Fitting a Nanobody to a Rickettsia Tellurite Resistance-Like Protein

A protein surface that mixes aromatic, aliphatic and charged side chains poses a double problem: a binder must cover the oily groups without stranding the polar ones away from water. The target here, a tellurite resistance-like protein from Rickettsia or possibly one domain of it, offered such a surface across several strands and their neighboring loops.

Target sequence: MNFKELFDGVWAQATLLHVPYNETINVYKKIHAALKTEGLFYTSYKYGSDIMQVNDRDFYNMNEDTIMPYFDGLFDIIKIWTEEDSRSKVAPSKDGLWLNFIVKKK

Starting nanobody: QLQLVESGGGLVQAGGSLRLSCTASGSSLFMGWFRQGPGKEREFVALIFGPDGLTYYVDSVKGRFTISRDNAKNTLYLQMNSLKSEDTAVYYCAAFQIRGGELYDHWGKGTRVTVSS

Here is the predicted structure of the unmutated complex.
Amino acid sequence: MNFKELFDGVWAQATLLHVPYNETINVYKKIHAALKTEGLFYTSYKYGSDIMQVNDRDFYNMNEDTIMPYFDGLFDIIKIWTEEDSRSKVAPSKDGLWLNFIVKKK
Amino acid sequence: QLQLVESGGGLVQAGGSLRLSCTASGSSLFMGWFRQGPGKEREFVALIFGPDGLTYYVDSVKGRFTISRDNAKNTLYLQMNSLKSEDTAVYYCAAFQIRGGELYDHWGKGTRVTVSS
């Protein structure tokens, strides 16, 4: 997990796509606790609902529907979106689509 | 390295208006304004997304502040109306780029706004 906190909890960003689904809520609670009121949190996942393994590392993919329960009670959504990697395509390779979030601490 | 230069700050009386500008040296996916008041920590003010132009504001500035951008000039604006003493702060421009699923944040040096009562 890579975590970057800026300006004493005004902005946080993290790479969480290796965190198992059953552990993800506890990580989000820790990030929520680290943020100030009105603090913003950015993260991204590879798009999907599956677990994929690359080079002995697991990727815990998310889509719009699977991520929402993790935000409930912790964050308000500012923006959720997908984005292509211009040099690769997603389906069926699982490359090239990112799911991105900006959320605000409740 | 993306560079951001803010301008337009100054002294203004409560109830007045001011427009901030931020010129970026290149494009970014989204940009925003943050501020830091005297003796306070930095806080979020507003964000604008390049592709769809959607905007988001902290509640304390809704209806008073308008964020906009001119993509041809790589320039971000913050129109501040009905200014209050609590809006006194250094205002920072921020720009955000995504490369390979990672977010890269860039920040200006700030422009000072003082609202006198």

All structures and effects on binding were a prediction model's estimates, presumably reasonable but never measured. Numbering is sequential along each chain, with no antibody scheme, and residues are the nanobody's unless labeled as the target's.

The first variant combined Y56N and G100N. Y56 had rested on target I78, while G100 only grazed target W98. The pair was a predicted gain for binding and became the current lead. N56 kept the packing and hydrogen-bonded to target K104. N100 lay against target D85, R87 and W98 and hydrogen-bonded to the backbone and side chain of target S86. Either amide could have supplied the benefit.

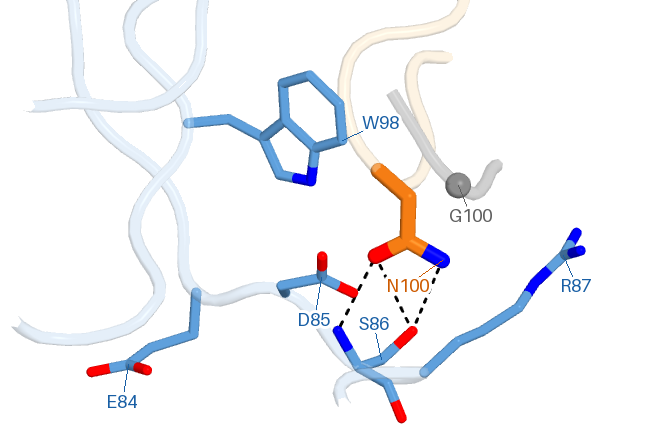
G100N beside target E84, D85, S86, R87 and W98, with the old side chain gray, the new one orange and target residues blue. In every panel, a dashed line is a polar contact in that particular model; the text goes by what most predictions agree on, which may be fewer bonds.

G101Y replaced a glycine whose backbone hydrogen-bonded to target Y42 and S44. In the prediction, it fell far below the current lead. No reliable binding arrangement emerged; a backbone lying so close to the target probably left little room for a ring.

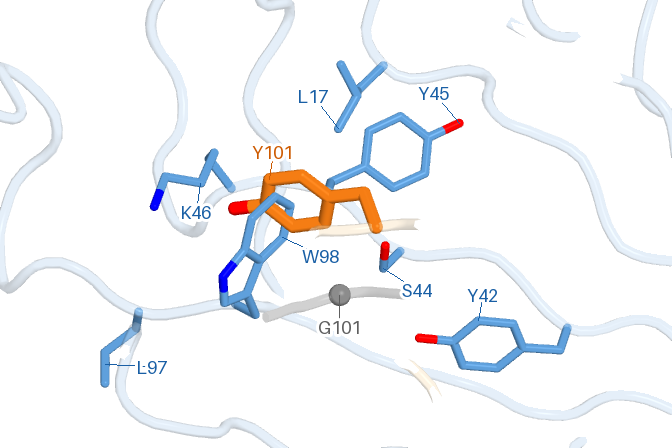
G101Y laid onto the earlier pose, near target Y42, S44 and W98.

N100I exchanged the amide bonded to target S86 for a branched hydrocarbon. The modeled interface was much less stable. The nanobody could not be placed with confidence, perhaps because an isoleucine side chain cannot form hydrogen bonds.

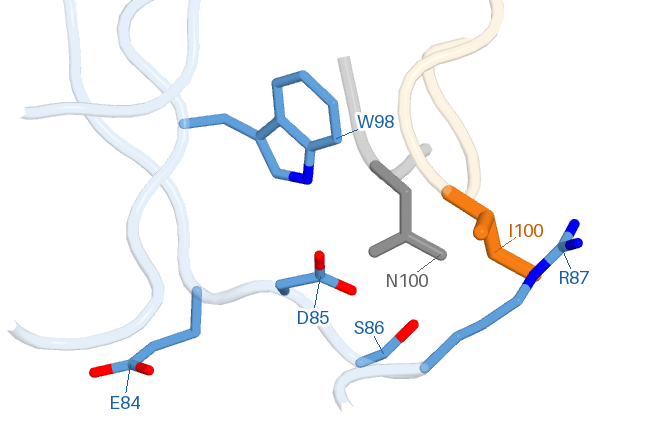
N100I laid onto the earlier pose, near target D85, S86, R87 and W98.

F96L replaced the ring that packed against target W11. The computed verdict was a severely impaired binder. Its position on the target was uncertain, but the smaller leucine may have been a poor substitute for a broad aromatic face against tryptophan.

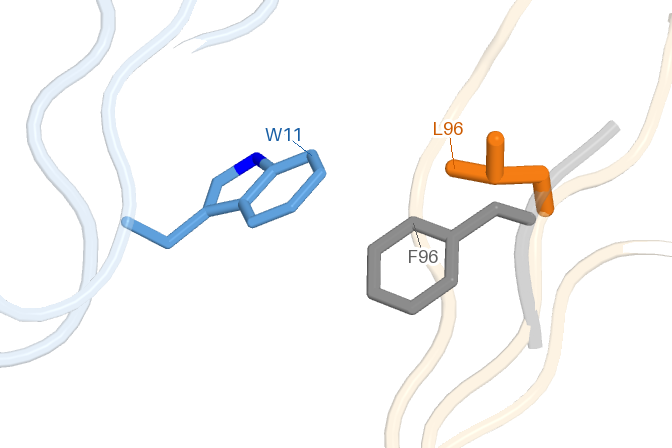
F96L laid onto the earlier pose, beside target W11.

N100Y and G101H put rings in place of the asparagine bonded to target S86 and the glycine bonded to target Y42 and S44. The model said that the pair greatly weakened the interface. It gave no dependable placement, so crowding by one or both rings was only a likely explanation.

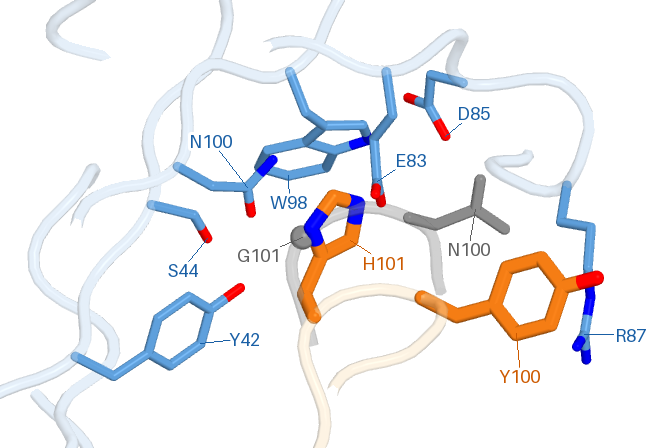
N100Y and G101H near target Y42, S44, D85, R87 and W98.

P51D changed a proline that had no lasting contact with the target. This was a predicted gain for binding, and the variant became the current lead. D51 formed a salt bridge with target K79, which had paired with D52 in the starting design. Elsewhere, the R42 backbone bonded to target K36 and L47 reached target I78. A second carboxylate probably suited the lysine, although removing proline might also have relaxed the backbone.

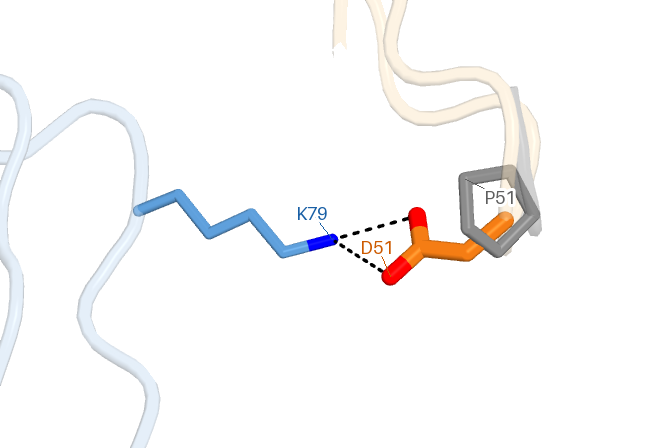
P51D beside target K79.

L103M came together with D105V. L103 had touched target W11, Q13 and Y42, and D105 had sat near the like charge of target E5. The variant roughly matched the current lead in the prediction and was not kept. M103 retained the aromatic contacts and a backbone hydrogen bond to target Q13, while V105 met target W11. The salt bridge from E41 to target K36 disappeared, so gains and losses may have canceled.

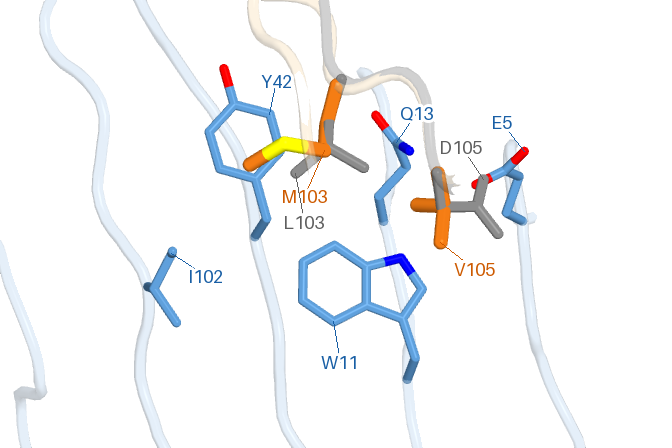
L103M and D105V near target E5, W11, Q13 and Y42.

The next variant paired N56Y with L103M, changing the amide at target I78 and K104 and the leucine at target W11, Q13 and Y42. The computed interface was less stable. Both new residues kept those partners, and Y56 even hydrogen-bonded to target K104, but R42, L47 and F49 each lost a contact. The bulkier tyrosine may have disturbed the surrounding fit, though neither mutation was tested alone.

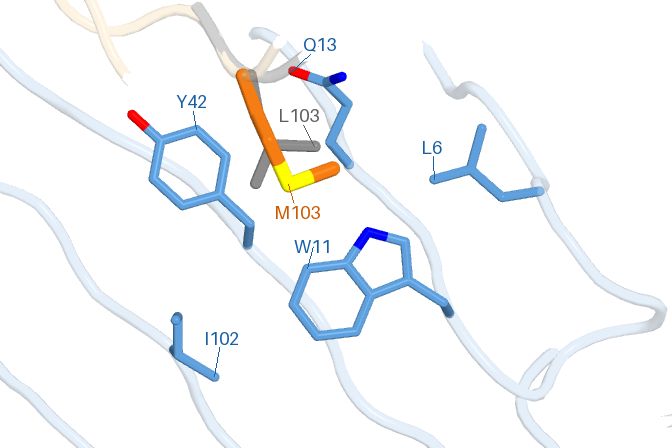
L103M near target W11, Q13, Y42 and I102.

N56M and E102W replaced the amide bonded to target K104 and a glutamate that formed a salt bridge with target K4. The predicted verdict was an impaired binder. M56 lay against target L40 instead of I78, and W102 against target N2 and Q13. This new packing apparently did not repay the loss of two polar interactions.

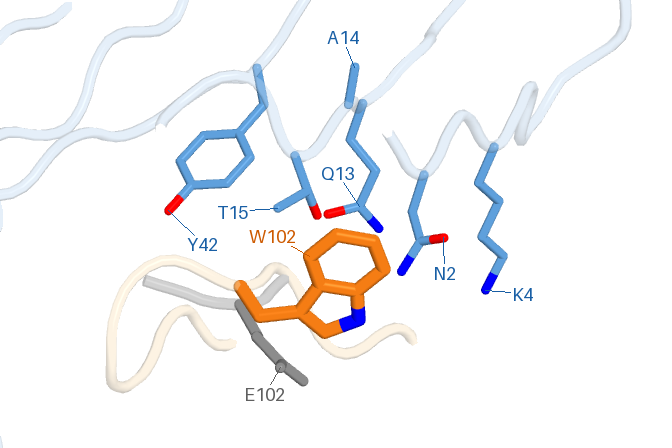
E102W near target N2, K4 and Q13.

N100D put a charge on the side chain that bonded to target S86 and rested on target W98. The model left the interface about as strong as before, and the lead kept its asparagine. D100 preserved both hydrogen bonds and added a salt bridge with target R87, but it also approached the negative charge of target D85. Attraction and repulsion plausibly offset each other.

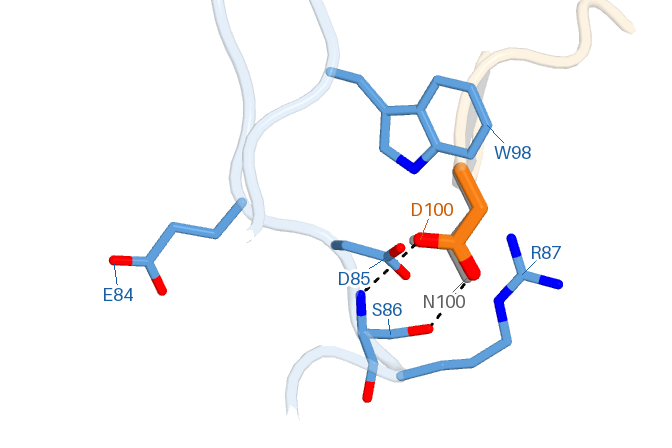
N100D beside target D85, S86, R87 and W98.

N56L swapped the amide at target I78 and K104 for a hydrocarbon of similar size. It was a large predicted loss for binding. L56 still touched target I78 but could not hydrogen-bond to the lysine, and contacts made by R42, L47 and F49 also lapsed. Since the size had barely changed, polarity seemed to matter here.

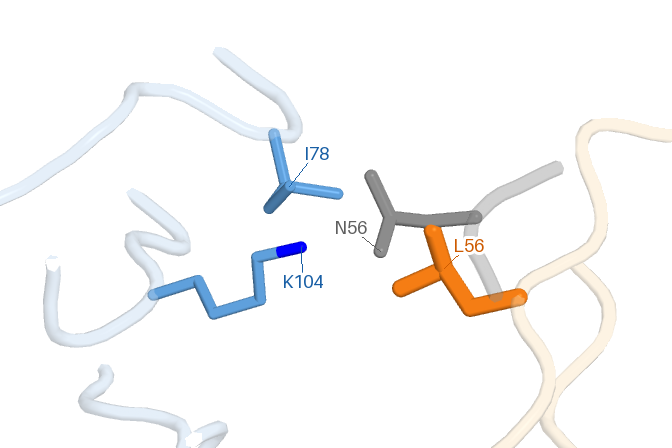
N56L beside target I78 and K104.

N100Y and L103H together changed the asparagine at target S86 and W98 and the leucine at target W11, Q13 and Y42. The variant was computed to underperform the current lead by a wide margin. The nanobody shifted on the target. Y100 lay along the target loop without bonding to its S86, while H103 left the aromatic residues and hydrogen-bonded to target Q13 and T15. Losing either original anchor could have caused the movement.

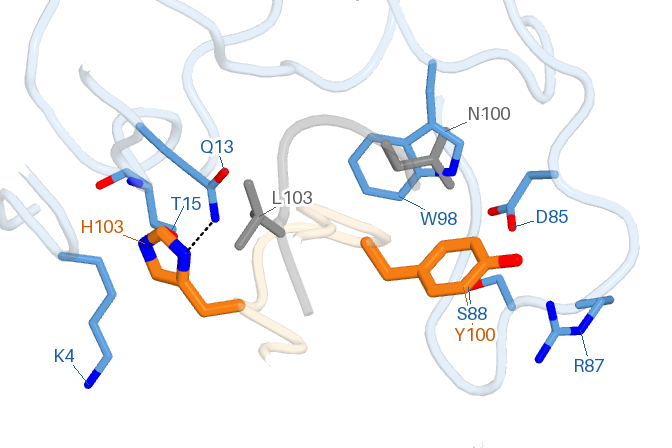
N100Y and L103H, with the old binder laid onto the new pose, near target Q13, T15, D85, R87 and W98.

G101L added an aliphatic side chain where the backbone bonded to target Y42 and S44. The predicted interface was far less stable. L101 reached target W98, but both backbone bonds vanished, as did the bond from N100 to the backbone of target S86. As with the rings tried here, added bulk probably kept the loop from settling against the target strand.

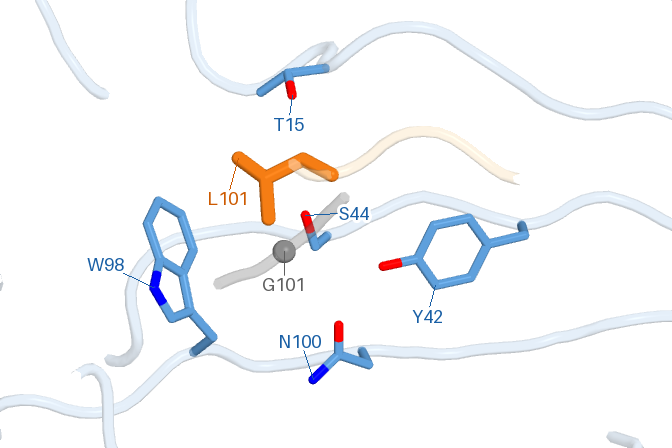
G101L near target Y42, S44 and W98.

N56S shortened the polar side chain that touched target I78 and bonded to target K104. The modeled verdict was an impaired binder. S56 kept the packing but lost the hydrogen bond, and K62 now lay near the like charge of target K104. Serine was probably too short, suggesting that reach mattered along with polarity.

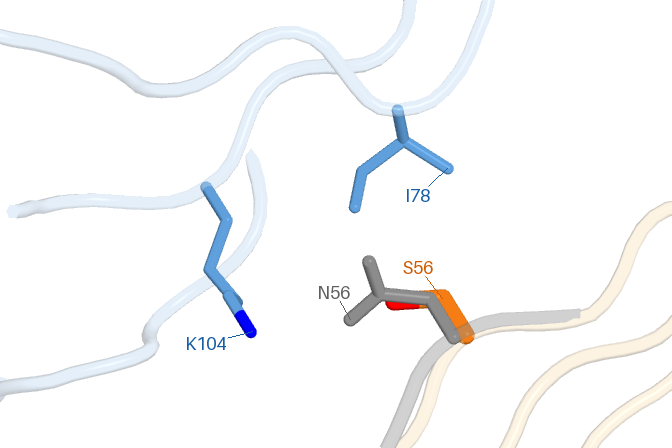
N56S beside target I78 and K104.

L29N was combined with Y104T. L29 had rested on target W81, whereas Y104 had no persistent partner on the target. The model said that the pair strengthened the interface, and it became the current lead. Neither new residue held a steady contact with the target, although R99 gained a hydrogen bond to target S86. An indirect effect on loop shape was possible, but the contacts did not show which mutation helped.

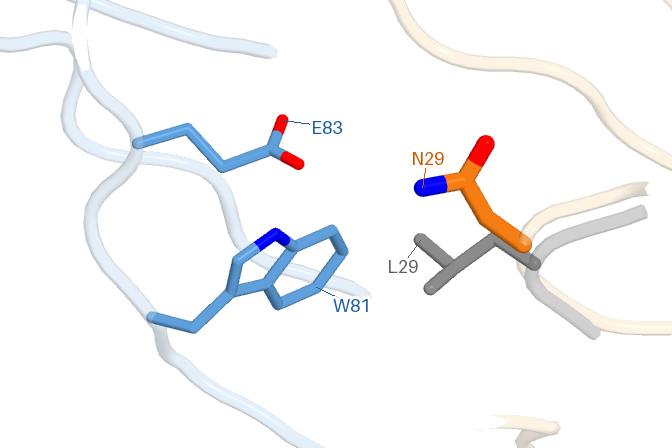
L29N near target W81 and E83.

F96L and N100G replaced the ring against target W11 and the amide against target D85, S86, R87 and W98. The pair was a large computed loss for binding. No trustworthy complex emerged. F96L alone had done similar damage in an earlier lead, so any further cost of removing the amide could not be separated.

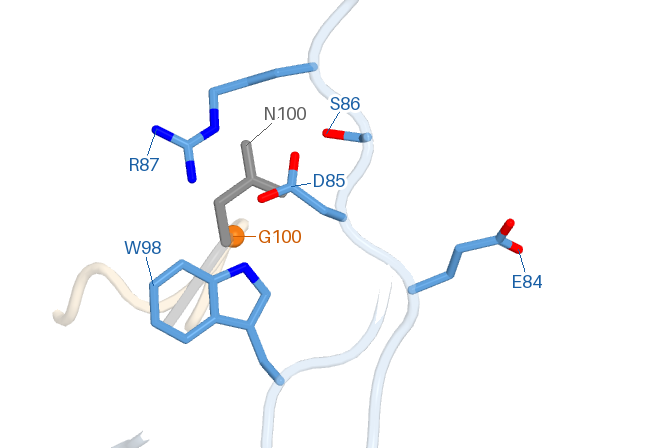
N100G laid onto the earlier pose, near target D85, S86, R87 and W98.

The best design overall was therefore the lead carrying L29N, P51D, Y56N, G100N and Y104T. It was predicted to bind far better than the starting nanobody, and its interface was modeled with confidence.

Final nanobody: QLQLVESGGGLVQAGGSLRLSCTASGSSNFMGWFRQGPGKEREFVALIFGDDGLTNYVDSVKGRFTISRDNAKNTLYLQMNSLKSEDTAVYYCAAFQIRNGELTDHWGKGTRVTVSS

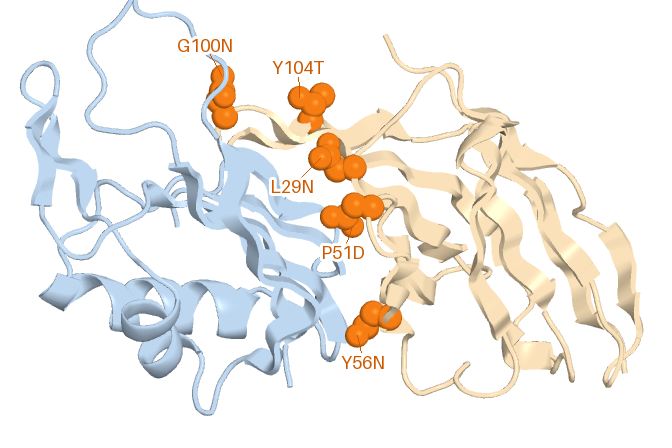
The whole final complex, with the target pale blue, the nanobody pale orange and side chains that differ from the start as orange spheres.

Taken together, the predictions favored a hydrophobic center with closely fitted polar groups around it. F30, F96 and L103 covered target W11, while F49 and I98 met target W81. F34, F44 and W107 extended the packing to target V10, L40 and F7, respectively. Of these positions, only 96 was varied alone, and there phenylalanine was strongly preferred to leucine.

Around that center, the predictions favored aspartate at 51 to join D52 at target K79, asparagine at 56 for target K104, asparagine or aspartate at 100 for target S86, and glycine at 101 to bring the backbone against target Y42 and S44. N29 and T104 were favored as a pair. The changes to avoid were bulk at 101, a hydrocarbon or ring at 100, a nonpolar or shorter side chain at 56, and loss of the aromatic ring at 96.